User: What chemical problem does this site pose for an antibody?

Advisor: The target, an Immunity protein 63 domain-containing protein from Paenibacillus, presents helices where hydrophobic side chains lie among acidic and basic ones. A binder must cover the greasy parts without burying an unpaired charge. All structures and binding changes here are computed predictions, not experimental observations.

User: Here are the sequences, each chain numbered sequentially. Binder residues carry VH or VL, and unlabelled residues are the target's.

Target: MKNKNYYELFPGVLTKGYSNAESVYIEDDLFVFLRPAIKNGYEPFESFNRFEIPKENWVQIISGFVIIREYLYNHQTTELAEYIQPHFKTQTESFLKKYLKNRVLIDEIINDLITWIEEQLITNECITLIGL

Starting Fv: VH: DVQLKQSGPGLVQPSQSLSITCTVSGFLLMLKSIHWVRQSPGKGLEWLGVILLNGNRLYNAAFISRLTISKDNSKSQVFFKMNSLQANDTGIYYCGRDKAFVYIDYWGQGTSVTVSS VL: DIQMTQTTSSLSASLGDRVTISCRASQDVFQRLNWYQQKPDGTVKLLIYYASKLQSGVPSRFSGSGSGTDYSLTISNLEQEDIATYFCQQDRSTPWTFGGGTKLEIK

The two are predicted to dock like this:
């Protein structure tokens, strides 16, 4: 059985007695492609912490997700690698090998994530990002 | 009840500028991208560009030198400006909302633009 | 740029007919293919997204199919309200591009 690390998105702020029933989880392999947009949209972000990220920062982050998708579709692997390369080169290479076979699925996952974030920000002023 | 309502002039003289305002309701403009598409008699539908959630723009290269898209989130308005219009710019201009930067799920009613000679 | 071609610009059919409108992309668009209906008054509605998924509120007589570079829209049991121009569009990459349209008339 393979164990995978996750990043968690929780709608709103963490409270005492928090329940993750409404949370969305992002596998490490996918997060490699999303991390640069998160860091650029929210400068304090670090991989192994938790952050209550405000709506305004998520607007920047989602716009970054759109750009990442454009790089993937246009086979701009140099631009994509420059965007993410310093931190996760080996994971990037493994994921890029799978990318050409799975582009429709990967695009659907990113679109579902963007949609979920947009929906949560209608009623929430932040989404908390939790890394392990 | 998502709506995109367009206003702006319908008759434009050659070499003048076209300005259209797309006023949105039923959703938060800051959370959506807004596209502009035109339809001309000779060329059908052409994608002109998009303003992203954060205000960044992507333009069709054919129009980038004369097209500006901007917005005011507090007024729920997107602004389209195209300079140096000529007769072949005559057509119907639409704004449209995407869903997570895929397909346009809601369209404005269109603004009919005639460039008189 | 990805070019979209609808070779049939105009199509006449009778009420109750089944019609199919074709669309070809200049390269694989990986199911990122949408269909729009433009009514004679200029209003535009999304019918089909992701090649085959029906937009909410669209009658089930509309369906989409295809893969790779070849896609089609099918209207079964044609009705008077289906008089419109139908456009395919790819959203795989910018610039987003449209087919030339197929005008459907009822004879």
């Amino acid at each position: 059985m393979k164990n995978k690390n996750y990043y968690e998105l929780f709608p709103g702020v963490l409270t005492k007695g928090y329940s993750n029933a409404e949370s969305v989880y992002i596998e490490d392999d996918l997060f490699v492609f999303l991390r640069p947009a998160i860091k650029n949209g929210y400068e304090p972000f670090e991989s192994f912490n938790r952050f209550e990220i405000p709506k305004e920062n998520w607007v920047q982050i989602i716009s970054g997700f759109v750009i990442i998708r454009e790089y993937l579709y246009n086979h701009q692997t140099t631009e994509l690698a420059e965007y993410i390369q310093p931190h996760f080169k080996t994971q990037t290479e493994s994921f890029l090998k799978k990318y050409l076979k799975n582009r429709v699925l990967i695009d659907e996952i990113i679109n579902d994530l963007i949609t979920w974030i947009e929906e949560q920000l209608i009623t929430n002023e932040c989404i908390t990002l939790i890394g392990l | 009840d998502v709506q995109l309502k367009q206003s702006g002039p319908g008759l434009v003289q050659p070499s003048q500028s076209l300005s259209i305002t797309c006023t949105v309701s039923g959703f938060l403009l800051m959370l959506k991208s807004i596209h502009w598409v035109r339809q001309s008699p000779g060329k059908g539908l052409e994608w002109l560009g998009v303003i992203l959630l954060n205000g960044n723009r992507l333009y069709n290269a054919a129009f980038i030198s004369r097209l500006t898209i901007s917005k005011d989130n507090s007024k729920s308005q997107v602004f389209f400006k195209m300079n140096s219009l000529q007769a072949n710019d005559t057509g119907i201009y639409y704004c449209g909302r995407d869903k997570a930067f895929v397909y346009i799920d809601y369209w404005g009613q269109g603004t009919s633009v005639t460039v008189s000679s | 740029d990805i070019q979209m071609t609808q070779t049939t610009s105009s199509l006449s059919a009778s009420l109750g007919d089944r019609v199919t409108i074709s669309c070809r992309a200049s390269q694989d668009v990986f199911q990122r293919l949408n269909w729009y209906q433009q009514k004679p008054d200029g209003t535009v509605k999304l019918l089909i997204y992701y090649a085959s998924k029906l937009q909410s509120g669209v009658p089930s007589r509309f369906s989409g199919s295809g893969s790779g570079t070849d896609y089609s829209l099918t209207i079964s049991n044609l009705e008077q309200e289906d008089i419109a121009t139908y456009f395919c569009q790819q959203d795989r990459s910018t610039p987003w591009t449209f087919g030339g349209g197929t005008k459907l008339e009822i004879k």

The starting Fv is the reference until a candidate beats it. How does VH L31H/VL R92N fare?

Advisor: It is a far poorer predicted binder. In the reference, VH L31 in CDR-H1 packs against L121, while VL R92 in CDR-L3 rests on Y73 and hydrogen-bonds to its backbone. Both replacements could weaken that packing, but the candidate has no reliable pose, so the cause is unclear.

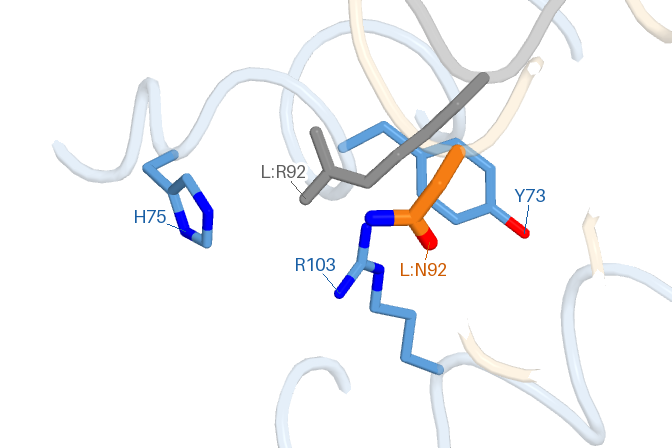
VL R92N near Y73, H75 and R103, with the old side chain gray, the new one orange and target residues blue. In every panel, a dashed line is a polar contact in that particular model; the text goes by what most predictions agree on, which may be fewer bonds.

User: What about VH M30F/VL T94N?

Advisor: This too is a much poorer predicted binder. VH M30 in CDR-H1 lies against K55, and VL T94 in CDR-L3 hydrogen-bonds to E70. A rigid ring may fit less easily than methionine, but without a trustworthy pose neither change can be singled out.

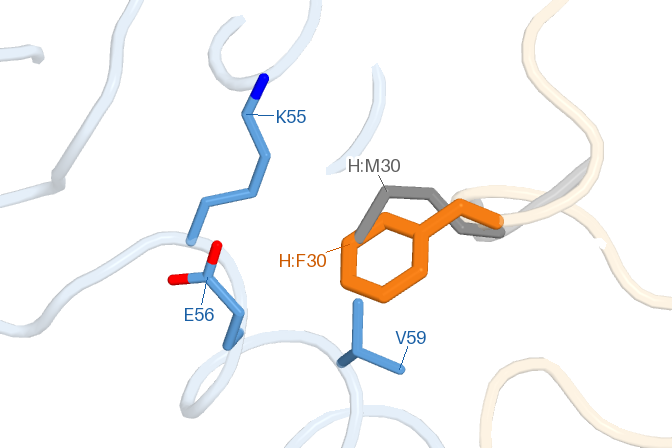
VH M30F beside K55, E56 and V59.

User: And VL F30L, in CDR-L1?

Advisor: That gives a far better predicted binder, which becomes the reference. The phenylalanine packs against R103, whereas the leucine meets N74 and the pose shifts. VH L28 gains contact with L121, and VH L31 and VH L53 reach V59, although VH N54 loses packing with S63, and VH A100 with N111 and I114. The smaller side chain may let the whole Fv settle more favorably.

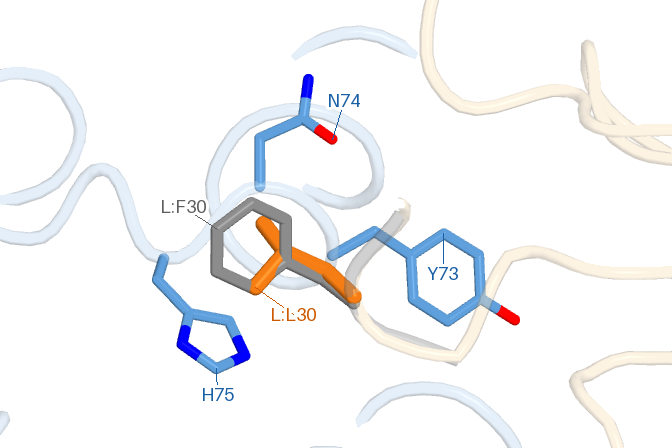
VL F30L near Y73, N74 and H75, with the earlier binder superimposed on the candidate's pose.

User: What does VH S33N do?

Advisor: It makes a poorer predicted binder. Neither side chain at this CDR-H1 position keeps a steady contact with the target, yet in CDR-H3, VH K99 and VH A100 lose contacts with R69, and VH V102 with Y73. The larger residue may disturb that loop indirectly.

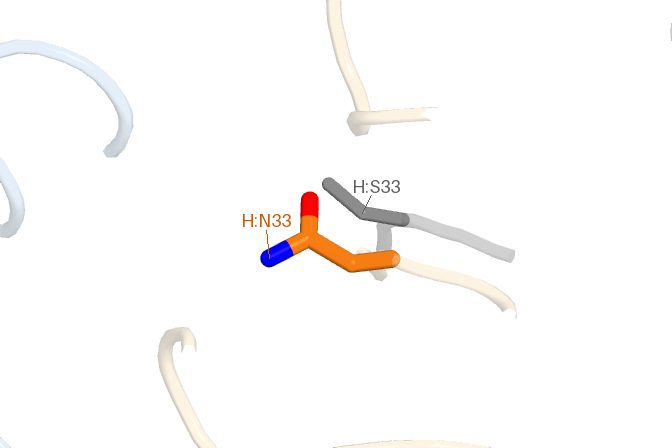
VH S33N, with no target residue close enough to draw.

User: Suppose we take VH F101L/VL L30F?

Advisor: The candidate is a far poorer predicted binder. VH F101 in CDR-H3 packs against E70, which the leucine only grazes. The restored VL F30 gives up packing with N74 and merely brushes Y73, and CDR-H3 contacts with R69 and N111 disappear. Undoing the earlier gain plausibly explains much of this, though the changes are not separated.

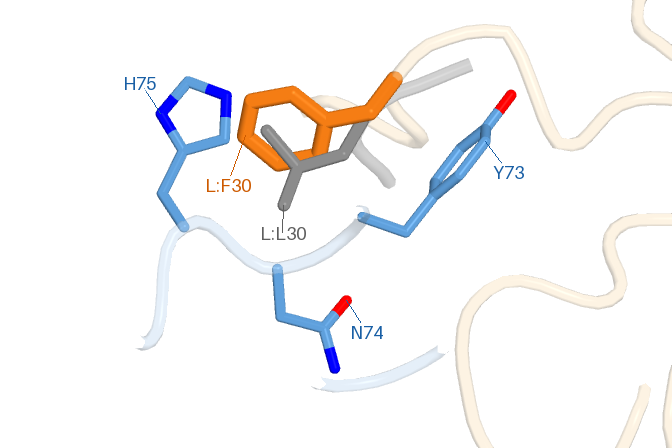
VL L30F alongside Y73, N74 and H75.

User: How about VH N54D/VL Q31E?

Advisor: This pair is a better predicted binder and is carried forward. VL Q31 in CDR-L1 has no lasting target contact, but the glutamate forms a salt bridge with R103. VH position 54 in CDR-H2 only skims V59 and S63 with either residue. The new charge pair is the likelier explanation, though it is not tested alone, and the gain comes despite lost CDR-H3 contacts with R69.

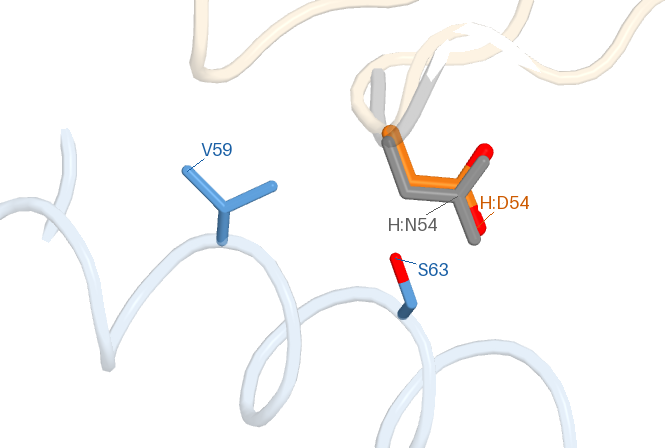
VH N54D near V59 and S63.

User: What happens with VH S33D/A100T?

Advisor: A much poorer predicted binder results. VH position 33 still has no steady target contact, and VH T100 keeps the alanine's backbone hydrogen bond to R69. VL Y50 loses its hydrogen bond to D107, but the contacts hardly explain so large a drop.

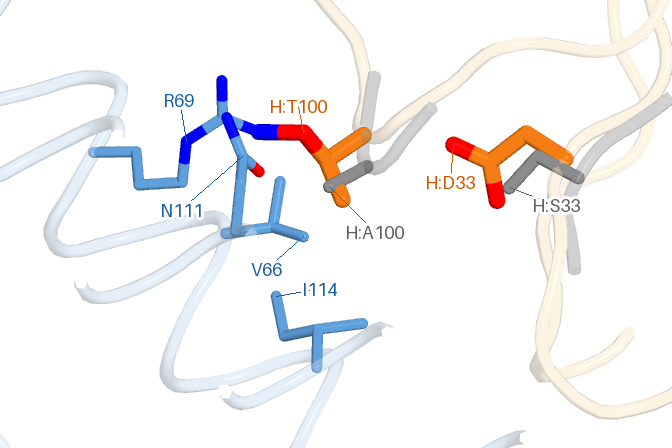
VH A100T and VH S33D, shown with V66, R69, N111 and I114.

User: And VH L31T/VL Y50T?

Advisor: Against the reference, it is a far poorer predicted binder. VH L31 packs against V59, E118 and L121, and VL Y50 in CDR-L2 hydrogen-bonds to D107 and N111. Threonine is probably too short for either role, although no dependable pose emerges to check this.

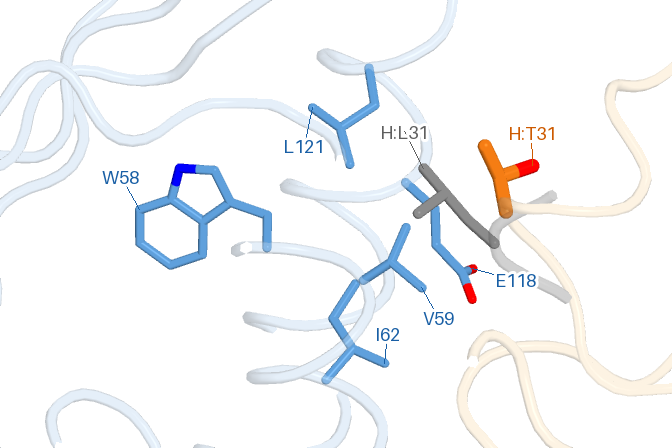
VH L31T among W58, V59, I62, E118 and L121.

User: What is the effect of VH K32Q?

Advisor: The candidate is a poorer predicted binder. This CDR-H1 lysine packs against E118 and forms a salt bridge with it, while glutamine offers only a hydrogen bond. As the sole change, it suggests that the positive charge matters here.

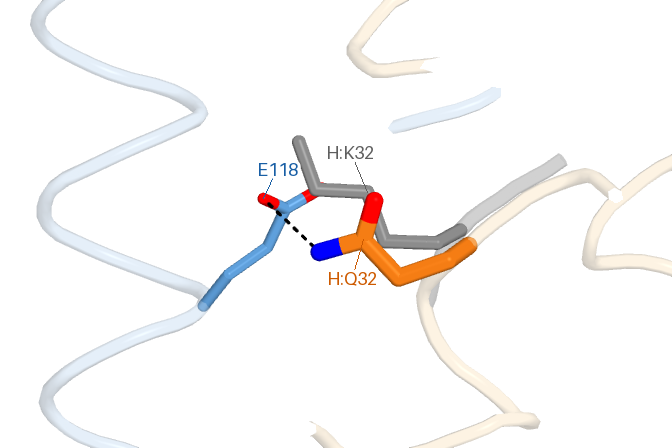
VH K32Q opposite E118.

User: How does VH L53M/VL R32K compare?

Advisor: It comes out a far poorer predicted binder. VH L53 in CDR-H2 covers V59, I62 and S63. VL R32 in CDR-L1 pairs with E70 and lies against Y73, despite the like charge of nearby R69. The replacements keep hydrophobicity and charge respectively, so shape may matter, but the pose is too uncertain to tell.

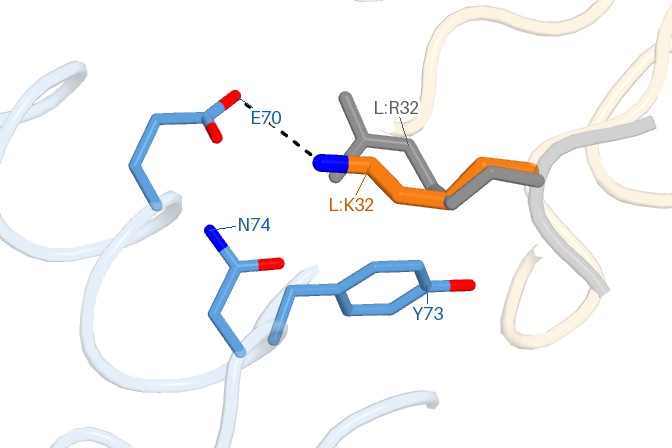
VL R32K near E70, Y73 and N74.

User: What about VH G26F/L53K?

Advisor: Again we get a much poorer predicted binder, with no credible pose. VH G26 in CDR-H1 only brushes I122, and phenylalanine might strain the loop. Lysine would put a charge where VH L53 meets hydrophobic V59 and I62. Either could be responsible.

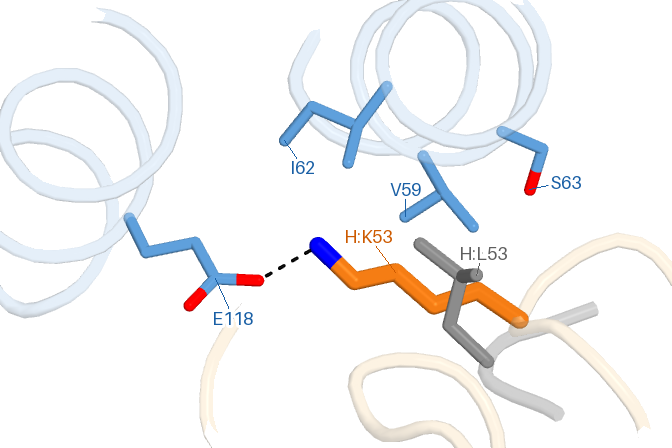
VH L53K with V59, I62, S63 and E118.

User: And VH F101G/I104L, both in CDR-H3?

Advisor: Together they make a better predicted binder, the new reference. By this stage VH F101 only grazes V66, R69 and E70, and the glycine just brushes R69. VH position 104 has no steady contact either way. Elsewhere, VH A100 gains packing with N111 and VL L30 with Y73, while VL R32 gains a salt bridge with D107. The loop may seat more easily, but neither change can take sole credit.

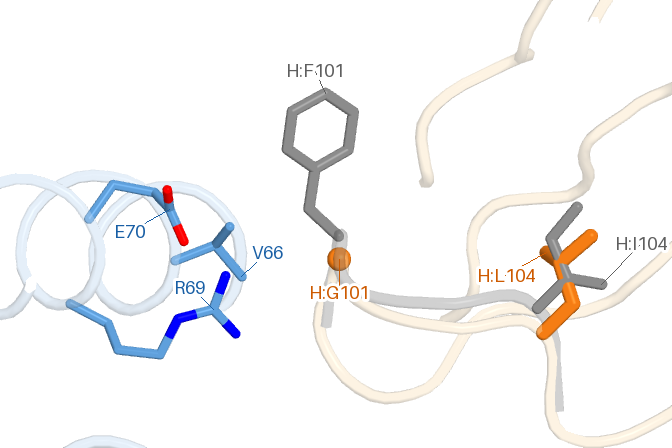
VH F101G and VH I104L, shown with V66, R69 and E70.

User: What does VH D54E do?

Advisor: It is about as good a predicted binder as the reference, which stays. The longer glutamate hydrogen-bonds to S63, which aspartate hardly reaches, but VH L31 loses its packing with W58. The two effects may cancel.

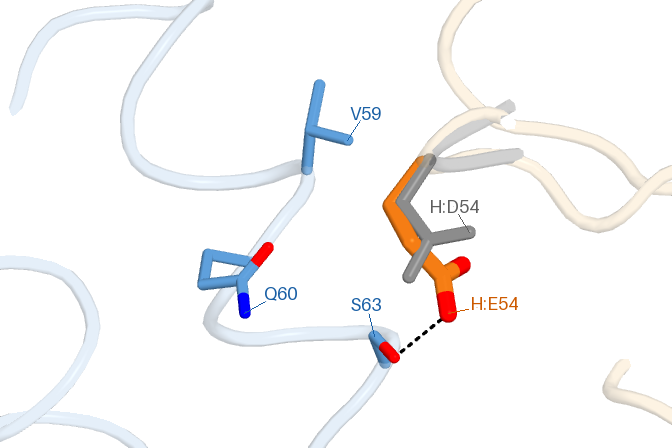
VH D54E beside V59, Q60 and S63.

User: And VL L30Y?

Advisor: Tyrosine yields a poorer predicted binder. The backbone hydrogen bond to Y73 survives, but the leucine's packing with Y73 and R103 goes, as does the salt bridge from VL R32 to D107. Like phenylalanine, tyrosine may be too bulky here.

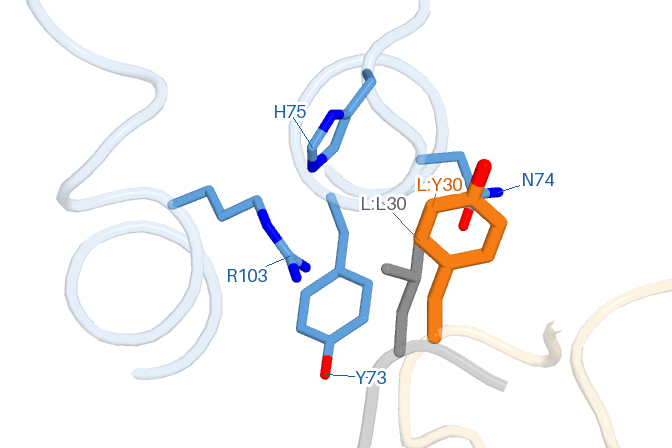
VL L30Y near Y73, N74, H75 and R103.

User: Which design is best overall?

Advisor: The one carrying VH N54D/F101G/I104L and VL F30L/Q31E. It is a far better predicted binder than the starting Fv, and its interface is modelled with confidence.

Final Fv: VH: DVQLKQSGPGLVQPSQSLSITCTVSGFLLMLKSIHWVRQSPGKGLEWLGVILLDGNRLYNAAFISRLTISKDNSKSQVFFKMNSLQANDTGIYYCGRDKAGVYLDYWGQGTSVTVSS VL: DIQMTQTTSSLSASLGDRVTISCRASQDVLERLNWYQQKPDGTVKLLIYYASKLQSGVPSRFSGSGSGTDYSLTISNLEQEDIATYFCQQDRSTPWTFGGGTKLEIK

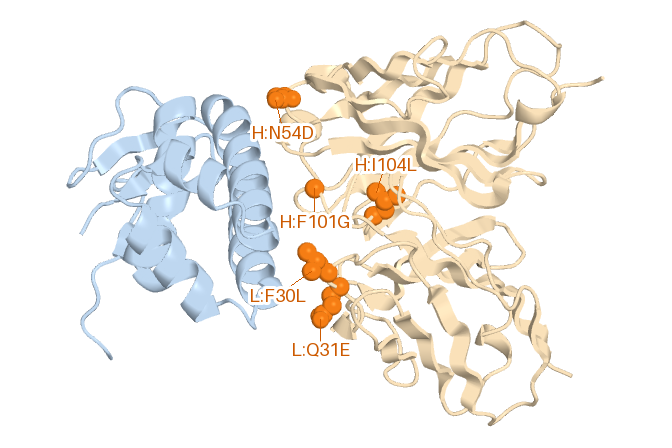
The whole final complex, with the target pale blue, the binder pale orange and side chains that differ from the start as orange spheres.

User: What does this target want from a binder?

Advisor: The predictions favor hydrophobic packing flanked by matched charges. Leucines at VH 28, 31 and 53 cover the patch around W58, V59, I62, L121 and I122, while leucine at VL 30 suits Y73 and R103. VH K32 supplies a positive charge for E118, VL R32 for E70 and D107, and VL K53 for E108. VL Y50 hydrogen-bonds to D107 and N111, and the backbone of VH A100 to R69.

Either acid is tolerated at VH 54. VL E31 and VH G101 are favored only as parts of paired changes, and the VL E31 salt bridge is not among the final design's main contacts.

The predictions argue against aromatic rings at VL 30, a neutral residue at VH 32, and asparagine in place of the small VH S33. More tentatively, since those changes come only in pairs, they favor leaving VH L31, VH L53, VL R32 and VL Y50 as they are.